The target was a DUF3081 domain-containing protein from Gammaproteobacteria.

Target sequence: MSLSQHLFVFNHVLSKGKKHDDKYHLDGLTAWHDIDGYTCYLGYRDLVMTLMFHGRFSYEYQDRIVYNDFNSLVMGIFRRLSSNSIVG

Starting nanobody, numbered sequentially along the chain: EVQLVESGGGLVQAGGSLRLSCAASGSISNIFQQRWYRQAPGKQRELVASIFQAGVTVYVDSVKGRFTISRDNAENTLYLQMNSLKPEDTAVYYCWDFDLSEGLAYYWGQGTQVTVSS

The two are predicted to dock like this:
Amino acid sequence: MSLSQHLFVFNHVLSKGKKHDDKYHLDGLTAWHDIDGYTCYLGYRDLVMTLMFHGRFSYEYQDRIVYNDFNSLVMGIFRRLSSNSIVG
Amino acid sequence: EVQLVESGGGLVQAGGSLRLSCAASGSISNIFQQRWYRQAPGKQRELVASIFQAGVTVYVDSVKGRFTISRDNAENTLYLQMNSLKPEDTAVYYCWDFDLSEGLAYYWGQGTQVTVSS
């Protein structure tokens, strides 16, 4: 799963998510950015993916199950939006 | 390759307005984020405003309520509407684009001068 696919899902959460406490929430995902919009974040439970302006990223999590669920959720959203595929 | 070209700068009296444009030469099909920066003489380049593809905007405190960032997707053009201009807004203004197409590329414009006289 590429960084560009994650950024695509980040944009989707910003577009369709409910804003609460300076973060956007959709389908268990949280998207937010720093004060100047330089660094962006995608969160799921205790997992935080940091998206940097150089196209680099990192993950912080404690539980591999959470990481796998996050990847499945993000990929599922990406596939629905990019191909209109419903079955996944 | 994408090139960004700013326009709309100039000399204006304090309290006046200017509209900056940033036109992209080339194909931009999947924008993640666009920004305006400015650099005053002897100072570091600073962020002014940002817009995400979703239309979410971010402004620095010194321009909130006076400046508006916007994008025309049909014209592939980024704008900065600057109202109630102050002498401290004098700077070279740069546009910046982070594009998901073409392998996660970012581009800088060459800049346009804005001078606000008292």
């Amino acid at each position: 799963m590429s960084l560009s696919q994650h950024l695509f899902v980040f944009n989707h959460v910003l577009s369709k998510g409910k804003k609460h406490d300076d973060k956007y929430h959709l389908d268990g995902l949280t998207a937010w950015h720093d004060i100047d919009g330089y660094t962006c974040y995608l969160g799921y439970r205790d997992l935080v993916m940091t998206l940097m302006f150089h196209g680099r990223f990192s993950y912080e999590y404690q539980d591999r199950i959470v990481y796998n669920d996050f990847n499945s959720l993000v990929m599922g959203i990406f596939r629905r939006l990019s191909s209109n595929s419903i079955v996944g | 390759e994408v090139q960004l070209v700013e326009s709309g700068g100039g000399l204006v009296q304090a309290g006046g307005s200017l509209r900056l444009s940033c036109a992209a030469s080339g194909s931009i099909s999947n924008i993640f984020q666009q920004r305006w920066y400015r650099q005053a003489p002897g100072k570091q380049r600073e962020l002014v405003a940002s817009i995400f593809q979703a239309g979410v905007t971010v402004y620095v405190d010194s321009v909130k309520g006076r400046f508006t960032i916007s994008r025309d997707n049909a014209e592939n053009t980024l704008y900065l509407q600057m109202n109630s201009l102050k002498p401290e807004d004098t700077a070279v203004y740069y546009c910046w684009d982070f594009d998901l197409s073409e392998g996660l590329a970012y581009y800088w414009g060459q800049g346009t001068q804005v001078t606000v006289s008292s």

All structures and outcomes described here were computed, and none was measured experimentally.

The first step, p.Phe52Asn in CDR2, gave a large predicted loss against the starting design. Phe52 had rested against the target's Phe10, Leu14, His33 and Cys40, whereas the Asn variant could not be placed reliably. A small polar amide was probably a poor substitute for an aromatic ring on this mostly nonpolar patch. The starting design remained the reference.

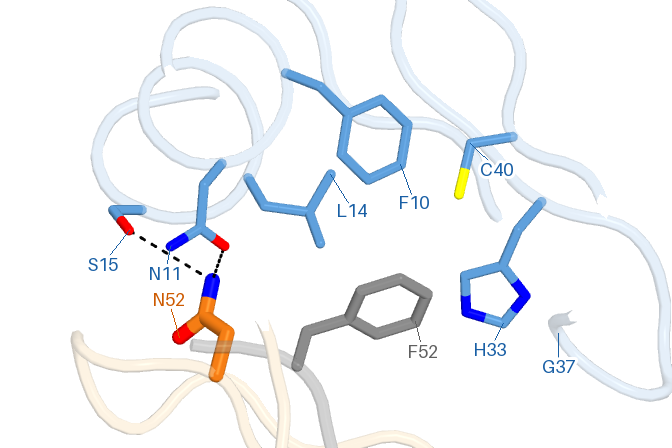
The p.Phe52Asn substitution near target Phe10, Leu14, His33 and Cys40, with the old side chain gray, the new one orange and target residues blue. These views use one predicted model apiece and draw its polar contacts as dashes; some don't hold up in repeat predictions, and the text doesn't count them.

Next, p.Ala54Pro + p.Tyr59Phe + p.Gly103Asp produced a predicted gain and became the reference. In CDR2, Ala54 had touched the target's Leu14 and Ser15, while Pro54 lay against Asn11 and Ser15. Phe59 only grazed target Ile35, and CDR3 position 103 made no lasting contact before or after. The backbone of binder Phe32 gained a hydrogen bond to Asn11, while binder Gln53 lost its hold on that residue and Ser50 lost its bond to the target's Asp36 backbone. Proline may have stiffened the loop usefully, but no single substitution could be credited.

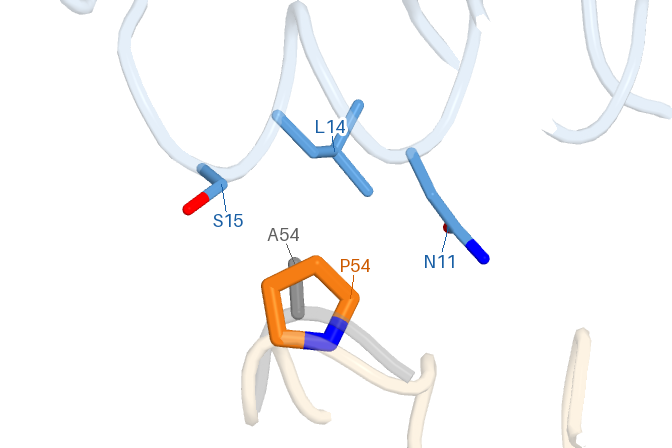
The p.Ala54Pro substitution beside target Asn11, Leu14 and Ser15.

With p.Phe32Tyr + p.Phe52Thr + p.Val56Asp came a large predicted loss, and the set was discarded. Phe32 in CDR1 had contacted the target's Leu7, Phe10, Asn11 and Cys40, and Val56 in CDR2 had met Leu14 and Tyr24. No dependable complex emerged. All three substitutions, including removal of the ring at position 52, added polarity against largely hydrophobic surface, so any could have contributed.

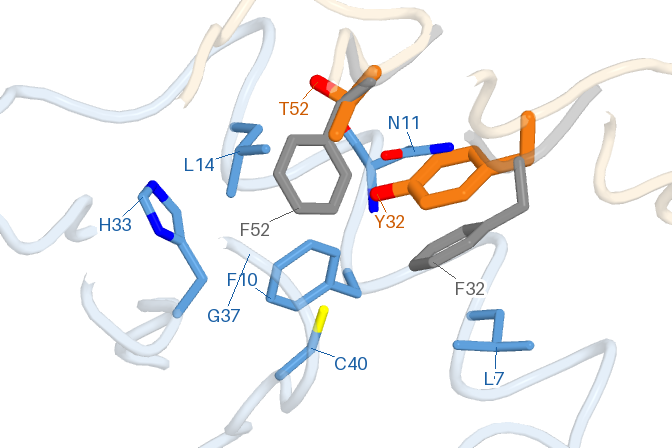
The p.Phe32Tyr and p.Phe52Thr substitutions, overlaid on the reference pose near target Leu7, Phe10, Leu14 and Cys40.

The substitution p.Pro54Asp was expected to reduce affinity sharply and was not kept. Proline had sat against the target's helical Asn11 and Ser15, but with Asp the binding position became uncertain. Since both Ala and Pro had been accommodated, the likely problem was a charge that would have to shed water to fit against the helix.

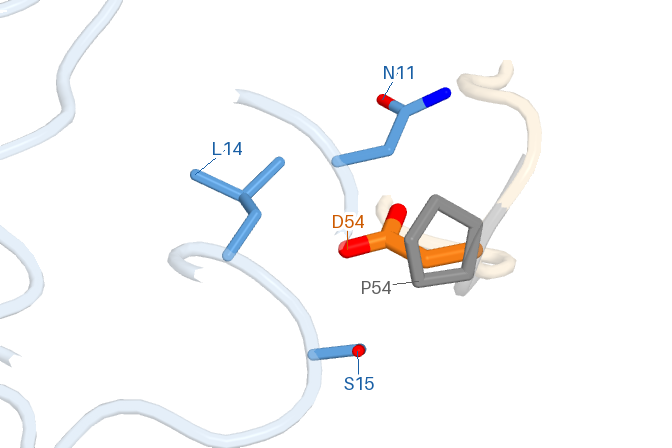
The p.Pro54Asp substitution near target Asn11, Leu14 and Ser15.

A predicted loss followed p.Phe32Leu, leaving the reference unchanged. Leu still reached the target's Leu7, Phe10 and Asn11 and added Phe53, but gave up Cys40 and the backbone hydrogen bond to Asn11. CDR2 contacts also shifted: binder Gln53 regained its bond to Asn11, while Pro54 came off the helix. Hydrophobicity alone seemed insufficient here without the shape of the ring.

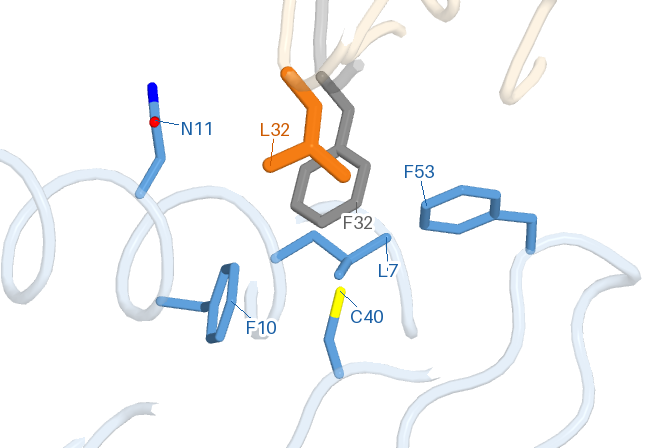
The p.Phe32Leu substitution among target Leu7, Phe10, Asn11, Cys40 and Phe53.

In CDR2, p.Val58Tyr was expected to reduce affinity and was set aside. Val had lain against the target's Asp36 and Gly37. Tyr instead met His33 and Ile35 and formed a hydrogen bond to the Ile35 backbone. The new bond did not make up for the change, perhaps because the bulky ring kept the binder from settling close to this loop.

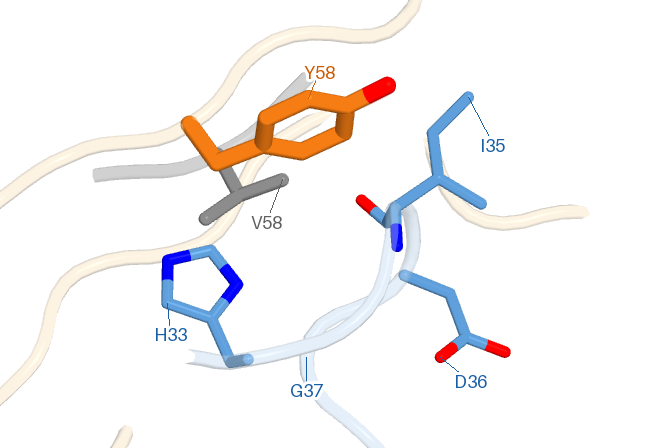
The p.Val58Tyr substitution beside target His33, Ile35, Asp36 and Gly37.

The combination p.Ile31Thr + p.Phe32Tyr + p.Leu100Met brought a large predicted loss and was dropped. CDR1 position 31 only brushed the target's Asn11 with either side chain. Tyr32 preserved most of the Phe contacts but lost Cys40. In CDR3, Met100 kept target Leu7 and Phe8 but lost Ser4. These modest differences did not readily explain so large an effect.

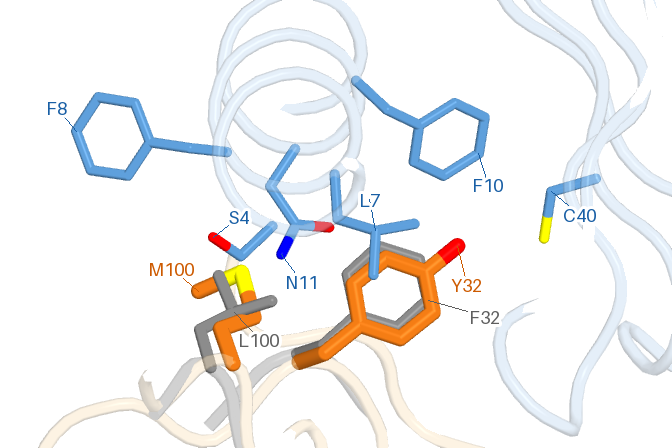
The p.Phe32Tyr and p.Leu100Met substitutions near target Ser4, Leu7, Phe8, Phe10, Asn11 and Cys40.

For p.Phe32Met + p.Val58Glu + p.Leu104Phe, the result was a large predicted loss, so the reference stood. The variant had no well-defined placement. Met removed the ring at position 32, Glu put a negative charge where Val had touched the target's Asp36, and Phe enlarged a CDR3 residue that had fitted against target Leu3 and Ser4. Poorer packing, repulsion and crowding were all plausible, and could not be separated.

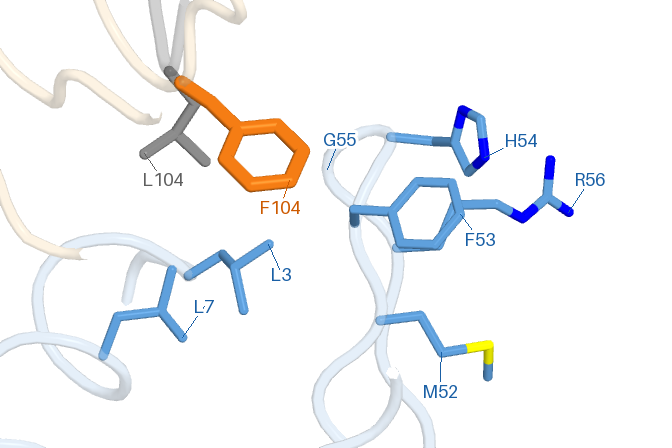
The p.Leu104Phe substitution, overlaid on the reference pose near target Leu3, Leu7 and Phe53.

The CDR2 substitution p.Ser50Tyr left predicted affinity essentially unchanged and was not adopted. Ser had only skimmed the target's Asp36 and Gly37. Tyr spread across His33, Ile35, Asp36 and Gly37, with hydrogen bonds to the backbone of Asp34, Ile35 and Gly37. Binder Gln33 and Arg35 also gained contacts, while Val58 lost Asp36. The richer interface did not account for the neutral outcome, though the cost of stripping water from the polar loop may have offset it.

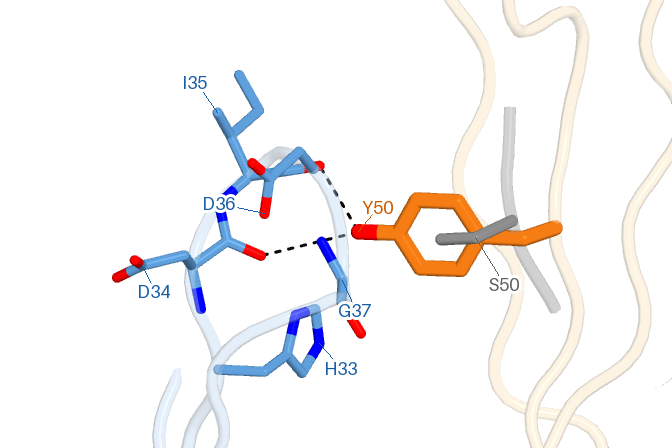
The p.Ser50Tyr substitution along target His33 to Gly37.

In CDR3, p.Phe98Leu was expected to enhance affinity and joined the reference. Phe98 had leaned on the target's Leu7, whereas Leu98 met target Phe53, and binder Leu104 now reached Leu7. The smaller side chain may have let CDR3 fit more snugly across these hydrophobic residues.

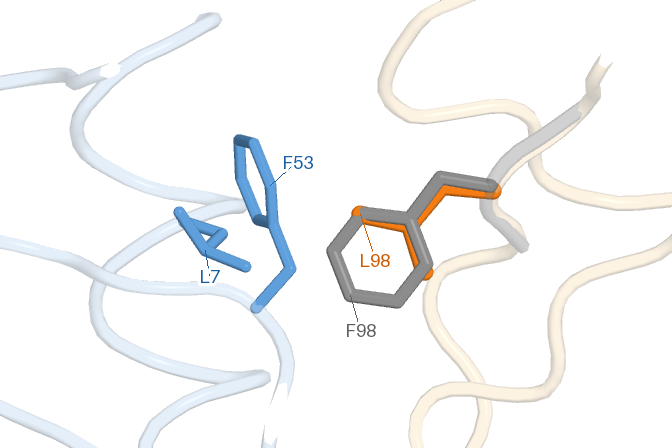
The p.Phe98Leu substitution near target Leu7 and Phe53.

Despite preserving the charge, p.Arg35Lys in CDR1 gave a predicted loss and was rejected. Arg had rested on the target's Tyr38, while Lys made only glancing contact with Asp36, Gly37 and Tyr38. Binder Val58 also lost a contact with target His33. Arginine's flat guanidinium group probably suited the aromatic ring better than lysine's compact amine did.

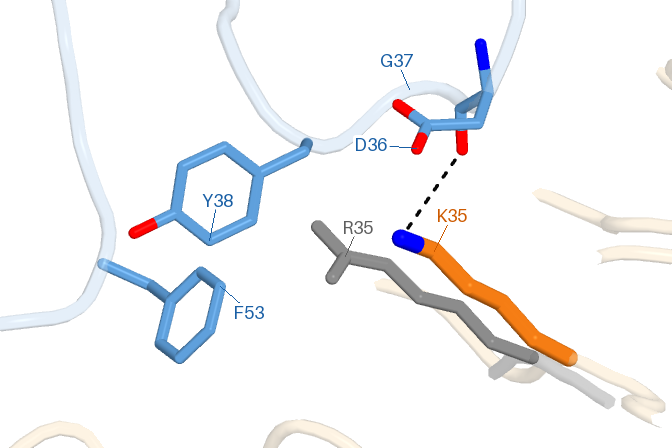
The p.Arg35Lys substitution near target Asp36, Gly37 and Tyr38.

The step p.Phe32Tyr + p.Leu100Thr + p.Leu104Met led to a large predicted loss and was not carried forward. The two leucines had together covered the target's Leu3, Ser4, Leu7 and Phe8, and the variant yielded no credible complex. Shorter, more polar Thr and more flexible Met might have covered this helix less well, but the accompanying Tyr32 obscured their effects.

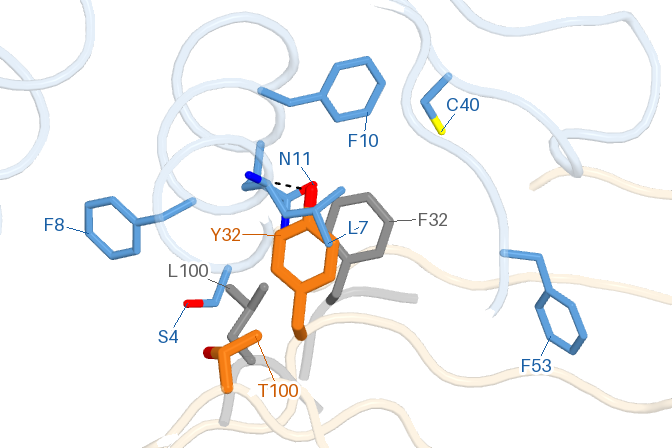
The p.Phe32Tyr and p.Leu100Thr substitutions near target Ser4, Leu7, Phe8, Phe10 and Cys40.

On its own, p.Phe32Tyr was expected to reduce affinity greatly, and the reference kept Phe. That ring had been surrounded by the target's Leu7, Phe10, Asn11, Cys40 and Phe53, and adding a hydroxyl left the complex poorly defined. The site probably lacked room or a hydrogen-bond partner for it. Tyr32 might therefore have been enough to explain the earlier combinations containing it, without showing that their other substitutions were harmless.

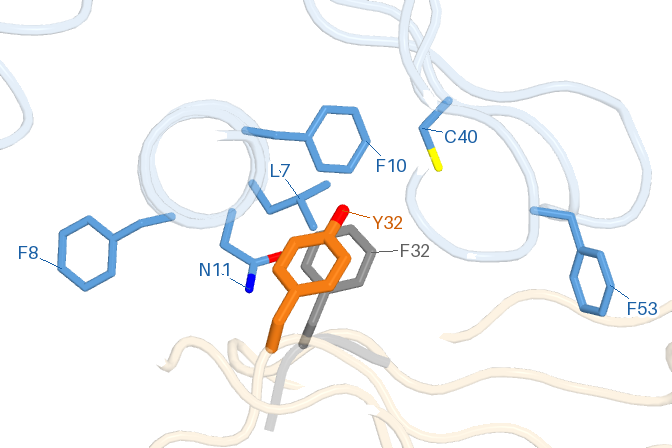
The p.Phe32Tyr substitution among target Leu7, Phe10, Asn11, Cys40 and Phe53.

A predicted gain came from p.Val58Ala, which became the reference. Val had touched the target's His33, Asp36 and Gly37, and Ala retained only Asp36. However, neighboring binder Phe59 gained a backbone-to-backbone hydrogen bond with target Ile35. Trimming the side chain apparently let the main chains approach, consistent with the predicted loss for bulky Tyr at this position.

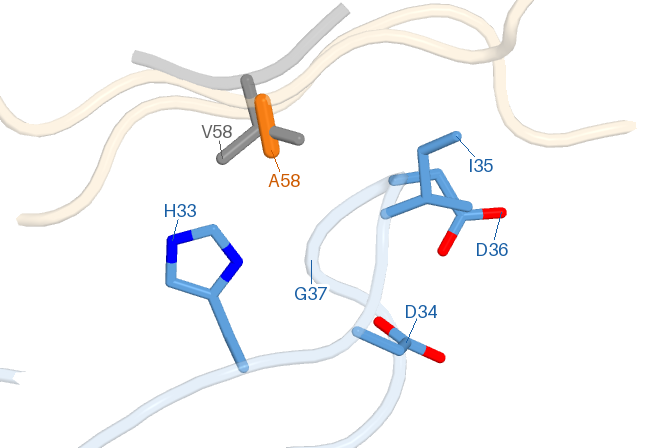
The p.Val58Ala substitution beside target His33 to Gly37.

Introducing p.Phe32Arg caused a large predicted loss, and the variant was discarded. In place of the Phe contacts with target Leu7, Phe10, Asn11 and Cys40, there was no trustworthy binding arrangement. A long, charged side chain was presumably costly to bury in this mainly hydrophobic site.

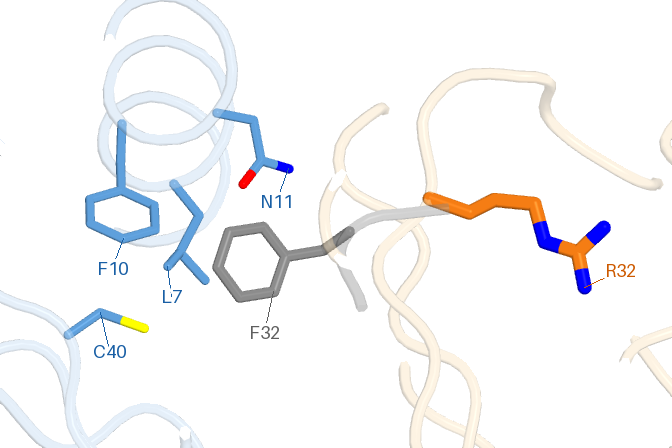
The p.Phe32Arg substitution near target Leu7, Phe10, Asn11 and Cys40.

In CDR3, p.Tyr106Asp made no appreciable difference to predicted affinity and was not retained. Both side chains only grazed the target's His54. The position seemed peripheral enough in this reference to tolerate a very different size and charge.

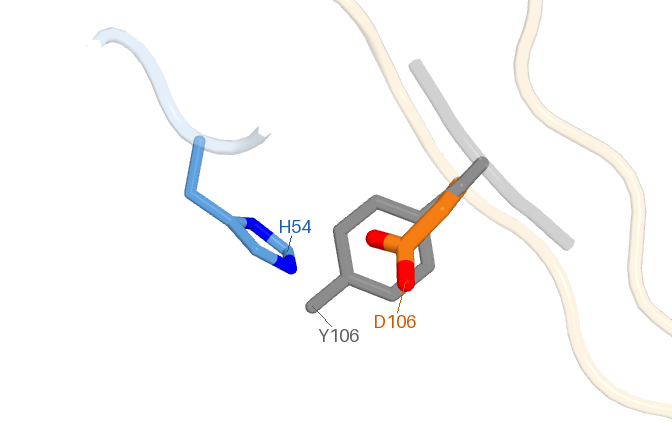
The p.Tyr106Asp substitution near target His54.

The best design carried p.Ala54Pro + p.Val58Ala + p.Tyr59Phe + p.Phe98Leu + p.Gly103Asp. It showed a large predicted gain over the start, with a confidently modelled interface.

Final sequence: EVQLVESGGGLVQAGGSLRLSCAASGSISNIFQQRWYRQAPGKQRELVASIFQPGVTAFVDSVKGRFTISRDNAENTLYLQMNSLKPEDTAVYYCWDLDLSEDLAYYWGQGTQVTVSS

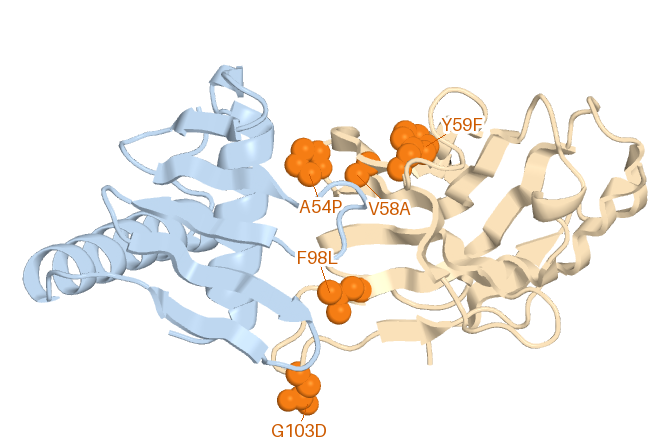
The whole final complex, with the target pale blue, the binder pale orange and side chains that differ from the start as orange spheres.

Overall, the predictions favored a binder anchored by two phenylalanines: Phe32 against the target's Leu7, Phe10, Asn11 and Cys40, and Phe52 against Phe10, Leu14, His33 and Cys40. Nonpolar residues surrounded them, with binder Pro54 and Val56 near target Leu14, Leu100 and Leu104 along the start of the helix, and Trp96 and Leu98 on target Phe53. Of these, only Leu98 was shown to give a predicted gain by itself.

At the target's Asp34 to Tyr38 loop, the predictions favored a close approach, with small Ala at binder position 58, Arg at position 35 against Tyr38, and hydrogen bonds to the loop's backbone from binder Gln33, Arg35, Ser50 and Phe59. They disfavored replacing either anchoring ring, even with Tyr at position 32, as well as Asp at 54, bulk at 58 and Lys at 35. Extra contacts alone brought no predicted gain at position 50, whereas smaller side chains at 58 and 98 did, apparently by helping their neighbors fit.